The target was an acyl-CoA thioesterase from Brumimicrobium: MRKRSTNYKKIDHLTTTFSARVKFNEADPLGIVWHGNYVSYFEEGREAFGREHGITYLDINNHGFSIPIVRMECDNKFPLKYGDTYTIKTHVLDCPAAKIIHTYEIYNQDGVLACEGKTIQVFVNKEGALSLTLPKFYEEWKNKVNFKS

The starting design was a 94-residue minibinder: GELEDESLPVEIDGEEYEAKVEEFYLKQSDGSKLYLLSVELHSKESGKSYAIVFPTGKELKDFTKEELKKIAEILYNAEDKSPEEILEALEKLI

Predicted complex (target, then binder):
């Protein structure tokens, strides 16, 4: 039986950590974070990643691209509650295709893993056309940040 | 991904590659799905890698292994081709 040959590895030096408190409007009447807010927490993580490494959504858009999500996975392990502090680690995987793969780990203030996630994004230009290979500006960014696992 | 167990060996120019294939979609404004296929080739012998993401007119389950091998060959030969040339070759196959 042939094993899968590729396991995309995290590029550890690019991992970004972001922390915030759970807000009142993020919880249900029982004080538990409504699961839809984990998607927003992933977005906060991606934004922090982009700011730290110089690849924000605005930077990408200024080069004529948007990066829609084509896959999202969320695995809820432990509830977050109103008043908790959460920490999200946002990783990027070493993938050569014209896609951006982020994984996420969200911890509460006690270090308990609350959620794991994954998003996959692709590049689309202003005319709505899919980029078949990595855009040149993104390849240049990868070189600048030593995009290697 | 949906095809975690369907990596294929492909021999090209006497070197063996493994082709990893993954399906995605984008939801269109009219509610329809635009299926995308991600294909990656990797050779443990040389370390060469090639990768493409492209739109298809069908779901991955509707591709044969022979079609997937031909896609891999198009990707291997694509280094000096324009995206339009690559897409044209892929569309003729599909």
């Amino acid at each position: 039986m042939r094993k899968r040959s590729t396991n995309y590895k995290k590029i550890d030096h690019l991992t970004t950590t972001f922390s915030a408190r759970v807000k009142f409007n993020e919880a249900d009447p029982l004080g538990i974070v409504w699961h839809g807010n984990y998607v927003s927490y992933f977005e906060e993580g991606r934004e922090a990643f982009g700011r730290e490494h110089g690849i924000t959504y605005l930077d990408i858009n200024n080069h004529g691209f948007s990066i829609p999500i084509v896959r999202m996975e969320c695995d809820n392990k432990f509830p977050l509650k109103y008043g908790d502090t959460y920490t999200i680690k946002t990783h990027v995987l070493d993938c050569p295709a014209a896609k951006i793969i982020h994984t996420y780990e969200i911890y509460n203030q006690d270090g308990v893993l609350a959620c794991e996630g994954k998003t996959i994004q692709v590049f689309v230009n202003k005319e709505g056309a899919l980029s078949l290979t990595l855009p040149k500006f993104y390849e240049e960014w990868k070189n600048k940040v030593n995009f290697k696992s | 991904g949906e095809l975690e167990d369907e990596s294929l060996p492909v021999e090209i120019d006497g070197e063996e590659y493994e082709a990893k294939v993954e399906e995605f979609y984008l939801k269109q404004s009219d509610g329809s799905k635009l299926y995308l296929l991600s294909v990656e080739l990797h050779s443990k012998e040389s370390g060469k890698s090639y990768a493409i993401v492209f739109p298809t007119g069908k779901e991955l389950k509707d591709f044969t292994k022979e079609e997937l091998k031909k896609i891999a060959e198009i990707l291997y030969n694509a280094e000096d081709k324009s995206p339009e040339e690559i897409l044209e070759a892929l569309e003729k196959l599909i």

The site combined target strands, carrying Val70, Arg71 and Ile120, with loops carrying Pro96 to Lys99 and Leu130 to Thr133. The binder met it mainly with three strands, one hydrogen-bonded backbone to backbone with the target's Leu132.

Every structure here was predicted, and every binding outcome was inferred from those models without measurement. Each design was made from the best so far, called the reference, and only improvements were carried forward.

## Design 1: L26N

Leu26, on the binder's second strand, lay against the target's Pro68 and Val70. With L26N, predicted affinity decreased sharply, and the binder could no longer be placed reliably. A polar amide was probably a poor partner for this nonpolar patch.

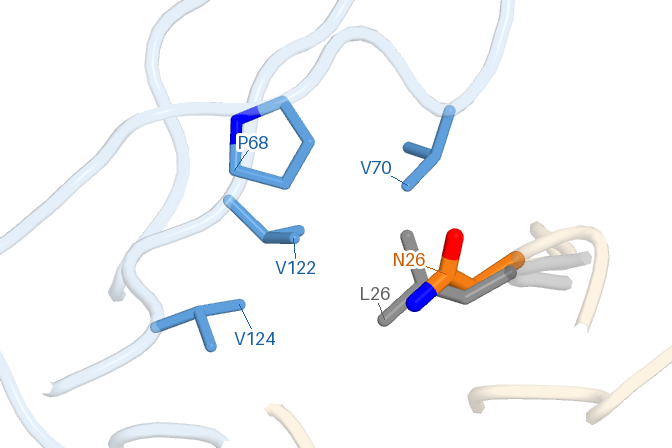
L26N near the target's Pro68 and Val70, with the old side chain gray, the new one orange and target residues blue. Throughout, dashed lines are the polar contacts of just the one model drawn; a bond that most other predictions lack is treated as absent in the text.

## Design 2: E16I + E22M + A51Y

The binder's Glu16 had no lasting contact, Glu22 formed salt bridges with the target's Arg71 and Lys99, and Ala51 rested on its Pro96 and Ala97. The combination was predicted to be strongly deleterious, leaving no trustworthy pose. Lost charge pairing or crowding by tyrosine could each have been responsible.

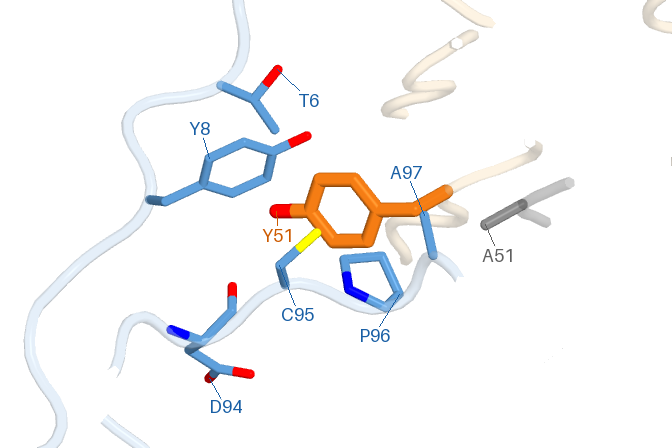
A51Y, overlaid on the reference pose, near the target's Pro96 and Ala97.

## Design 3: E16M + E23M

The binder's Glu16 was free of the target, while Glu23 made a backbone hydrogen bond to the target's Arg71. Predicted affinity decreased. Neither methionine held a contact, though the binder's Asp5 gained a salt bridge with the target's Arg4. Methionine has the same backbone as glutamate, so any effect on that hydrogen bond was presumably indirect.

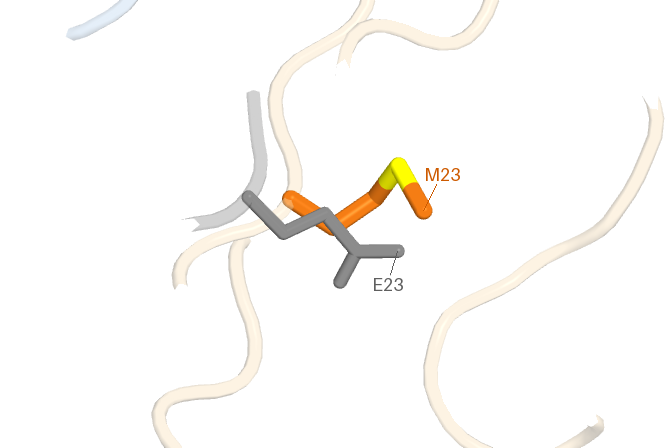
E23M, with no target residue close enough to draw.

## Design 4: F24L

Phe24, on the binder's second strand, touched the target's Val70, Arg71, Lys99 and Ile120. F24L was predicted to be beneficial and became the reference. Leucine kept all those partners except Lys99. A smaller, still hydrophobic side chain may have fitted more comfortably than the rigid ring.

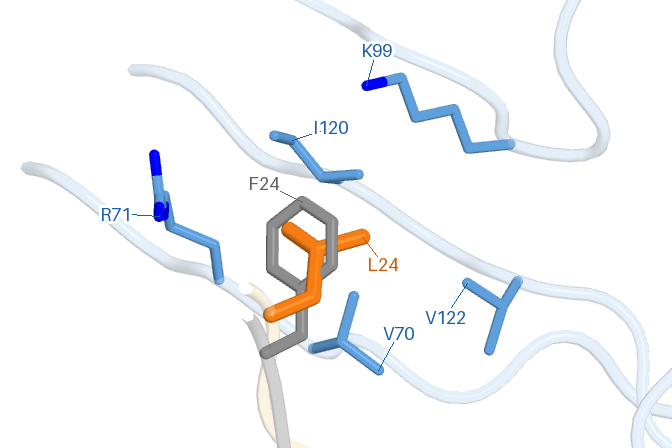
F24L among the target's Val70, Arg71, Lys99 and Ile120.

## Design 5: Y25F

The binder's Tyr25 only grazed the target's Ile69 and Val70. Removing its hydroxyl was predicted to be neutral. Phenylalanine still brushed Val70, suggesting that the hydroxyl had contributed little.

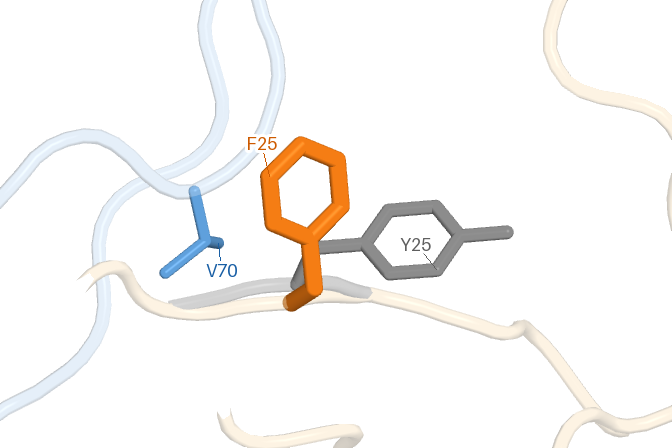
Y25F beside the target's Val70.

## Design 6: L36F + I52L + P55V

The binder's Leu36 packed against the target's Val122 and Leu130, Ile52 met its Leu132, and Pro55 skimmed both leucines. Predicted affinity decreased steeply, and no dependable pose emerged. All three replacements were nonpolar, so shape was the likelier problem, though no single mutation could be blamed.

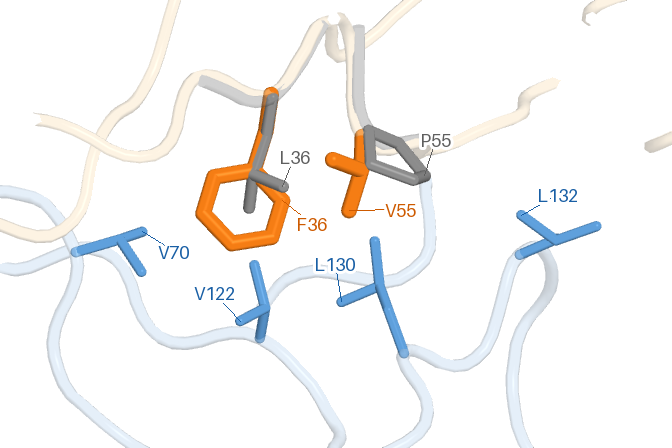
L36F and P55V near the target's Val122, Leu130 and Leu132.

## Design 7: L24F + L87E

The binder's Leu24 sat against the target's Val70, Arg71 and Ile120, and Leu87, on the second helix, against its Leu132. The pair was predicted to be highly deleterious. Both new residues kept those partners, but the pose shifted and the binder's Ser38 stopped packing against the target's Lys99. Besides undoing an earlier gain, the pair put a charge against leucine, which was probably costly.

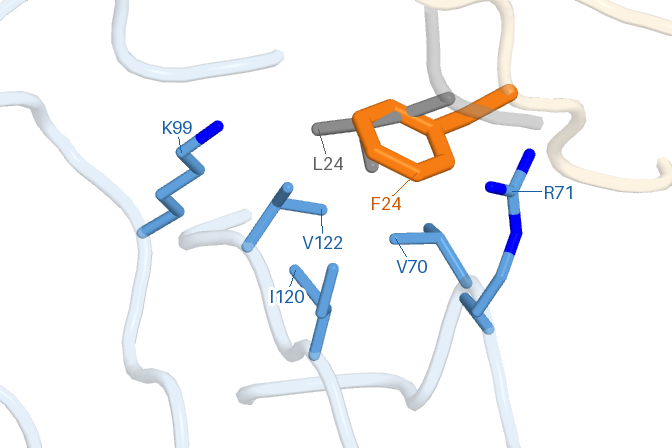
L24F among the target's Val70, Arg71 and Ile120.

## Design 8: K20E + P83E

The binder's Lys20 lightly touched the target's Thr6, and Pro83, on the second helix, was just within reach of its Leu132. Predicted affinity increased, making this the reference.

Glu20 packed against the target's Arg4 and hydrogen-bonded to Ser5. Glu83 hydrogen-bonded to the target's Thr133 and the backbone of Leu132 and Thr133. The binder's Ser7, Glu18 and Leu68 also engaged the target's first two residues. Acidic groups plausibly suited both the basic N-terminus and the loop's hydrogen-bond donors, but their contributions were not separated.

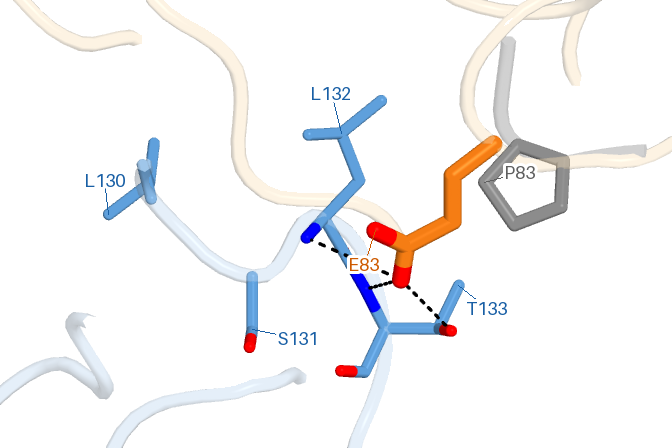
P83E beside the target's Leu132 and Thr133.

## Design 9: E6Y + E40R + L60Y

The binder's Glu6 touched the target's Met1, and Leu60 had no stable partner. Glu40, on the third strand, paired with the target's Arg4, hydrogen-bonded to Tyr8 and packed against Tyr8 and Pro96. The set was predicted to be deleterious. Arg40 retained only Pro96, Tyr6 scarcely reached Met1, and Tyr60 found nothing. Other N-terminal contacts vanished too, perhaps because Arg40 repelled that basic segment.

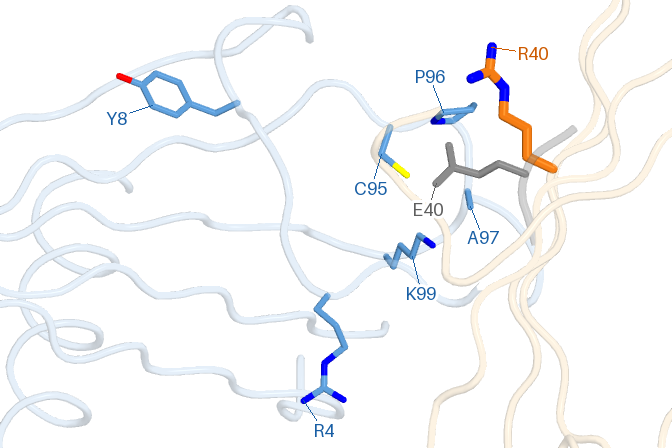
E40R near the target's Arg4, Tyr8, Pro96 and Lys99.

## Design 10: A51S + F54W + L87V

The binder's Ala51 lay on the target's Pro96 and Ala97. Phe54 brushed the target's Leu130 and Leu132, and Leu87 only the latter. Predicted affinity decreased greatly. Yet Ser51 hydrogen-bonded to the Pro96 backbone, Val87 packed against Leu132, and Trp54 still grazed Leu130. These contacts did not explain the loss.

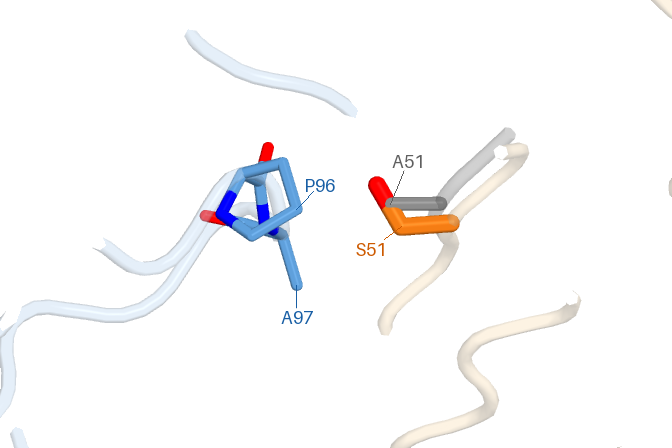
A51S beside the target's Pro96 and Ala97.

## Design 11: L26F + E40M

The binder's Leu26 covered the target's Pro68 and Val70, while Glu40 engaged its Arg4, Tyr8 and Pro96. Predicted affinity was essentially unchanged. Phe26 additionally reached the target's Val122 and Val124. Met40 kept the packing but lost the polar bonds, and the binder's Glu20 let go of the target's Arg4 and Ser5. Gains and losses may have cancelled.

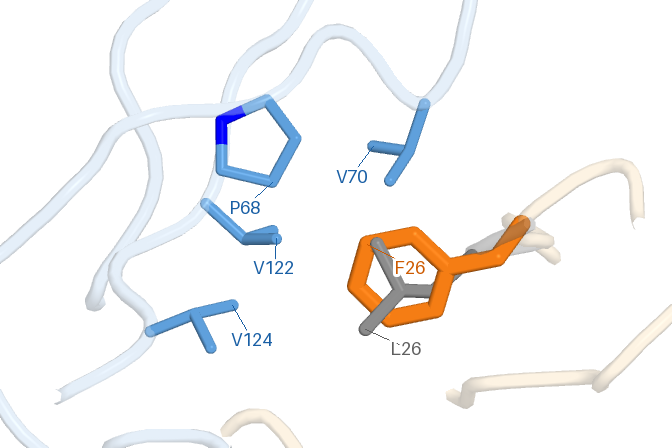
L26F near the target's Pro68, Val70, Val122 and Val124.

## Design 12: E4G + E6Q + L24F

The binder's Glu4 formed a salt bridge with the target's Arg71, Glu6 touched its Met1, and Leu24 met its Val70, Arg71 and Ile120. Together the mutations were predicted to be deleterious. Gly4 lost the bridge, Gln6 stayed on Met1, and Phe24 again reached the target's Lys99. The result fitted the earlier preference for leucine, although the missing bridge could also have mattered.

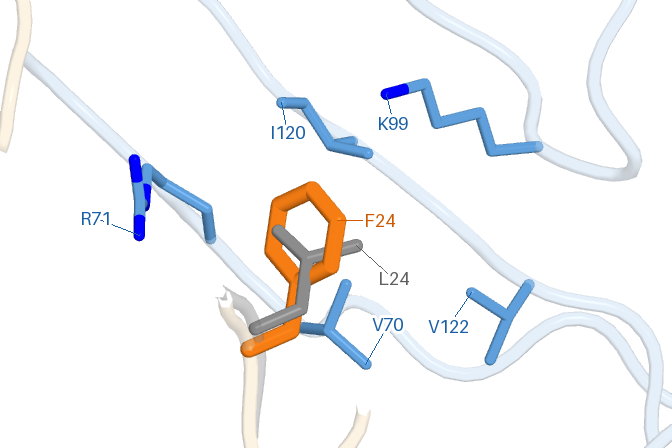
L24F beside the target's Val70, Arg71, Lys99 and Ile120.

## Design 13: Y25F

In the current reference, the binder's Tyr25 made only glancing contact with the target's Val70. Y25F again proved neutral in the prediction. The ring skimmed the target's Ile69 and Val70, apparently too peripheral for its hydroxyl to matter.

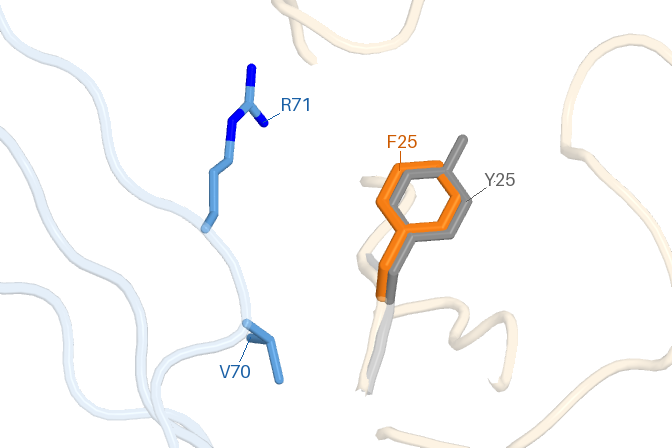
Y25F near the target's Val70 and Arg71.

## Design 14: S38T + V53F

The binder's Ser38 hydrogen-bonded to and packed against the target's Lys99. Val53, on the fourth strand, touched the target's Ala98 and made the backbone bond with Leu132. A large decrease in predicted affinity followed, with no credible pose. Both mutations added bulk, and either may have pushed the close-fitting surfaces apart.

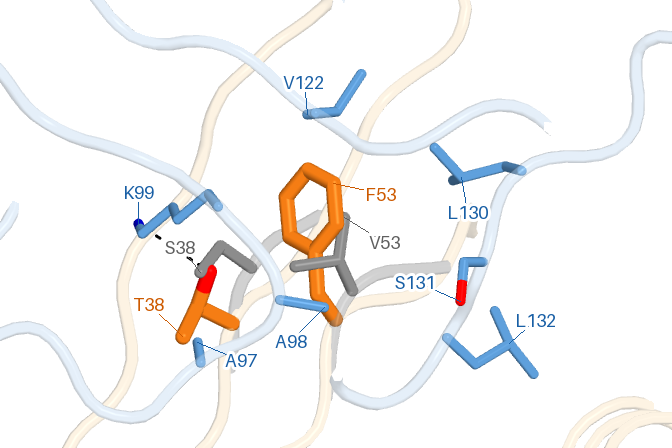
S38T and V53F near the target's Ala98, Lys99 and Leu132.

## Design 15: L3G + S29R + A51G

The binder's loop residues Leu3 and Ser29 had no persistent contacts, while Ala51 rested on the target's Pro96 and Ala97. The trio was predicted to be beneficial and became the reference.

Gly3 grazed the target's Arg71, Arg29 stayed free, and Gly51 lightly touched the target's Pro96, Ala97 and Leu132. The binder's Glu40 regained a salt bridge with the target's Lys99, and Ser7 and Glu18 met the target's Ser5, while two contacts nearer its N-terminus disappeared. Removing the methyl at 51 may have let the strand settle, but that mutation was never tested alone.

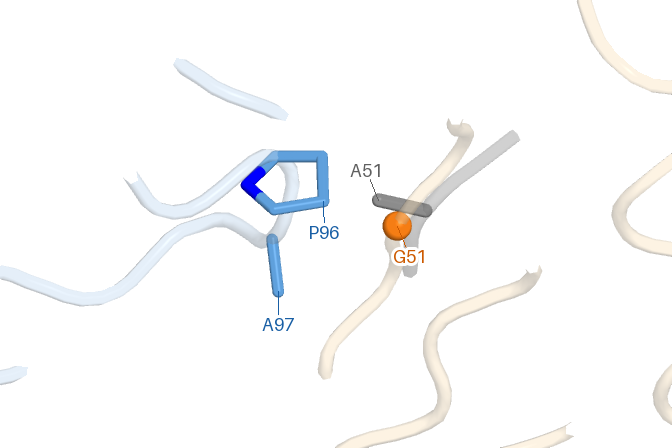
A51G beside the target's Pro96 and Ala97.

## Design 16: E20Q + E83Q

The binder's Glu20 packed against the target's Arg4 and hydrogen-bonded to Ser5 and Thr6, while Glu83 held its Ser131 to Thr133 loop. With both charges removed, predicted affinity decreased. Gln83 still hydrogen-bonded to that loop, but Gln20 merely brushed Thr6, and the binder's Ser7, Glu18 and Glu40 lost N-terminal contacts. This suggested, without proving, that the charge at 20 mattered more.

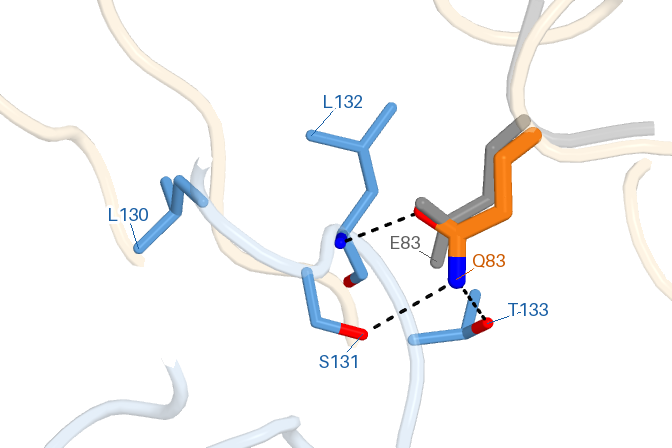
E83Q beside the target's Ser131, Leu132 and Thr133.

## What the target wants

The best was design 15, carrying L3G + K20E + F24L + S29R + A51G + P83E, with a confidently modelled interface and predicted affinity far above the start: GEGEDESLPVEIDGEEYEAEVEELYLKQRDGSKLYLLSVELHSKESGKSYGIVFPTGKELKDFTKEELKKIAEILYNAEDKSEEEILEALEKLI

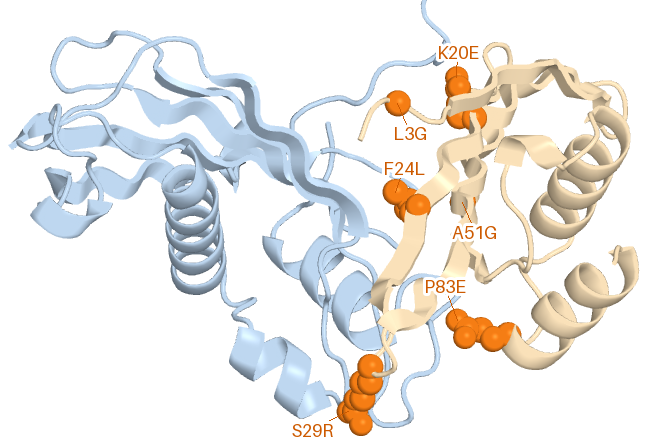
The final complex, with the target pale blue, the binder pale orange and side chains that differ from the start as orange spheres.

The predictions favored a snug hydrophobic center. Binder position 24 preferred leucine to phenylalanine against the target's Val70 and Ile120. Position 26 needed a nonpolar side chain over the target's Pro68 and Val70, and asparagine was the clearest thing to avoid. The binder's Leu36, Ile52, Val53 and Leu87 covered the target's Ala98, Val122, Leu130 and Leu132, with Val53 supplying the backbone bond.

Around that center, the models favored glutamates: at binder positions 4 and 22 for the target's Arg71, 22 and 40 for Lys99, 20 and 40 for the N-terminal segment, and 83 for the loop at Thr133. Small residues suited binder positions 38 and 51, facing the target's Lys99 and Pro96.

On the evidence of combined mutations only, the predictions argued against extra bulk at binder positions 36, 38, 51 and 53, a charge at 87, arginine at 40, and neutralizing both 20 and 83.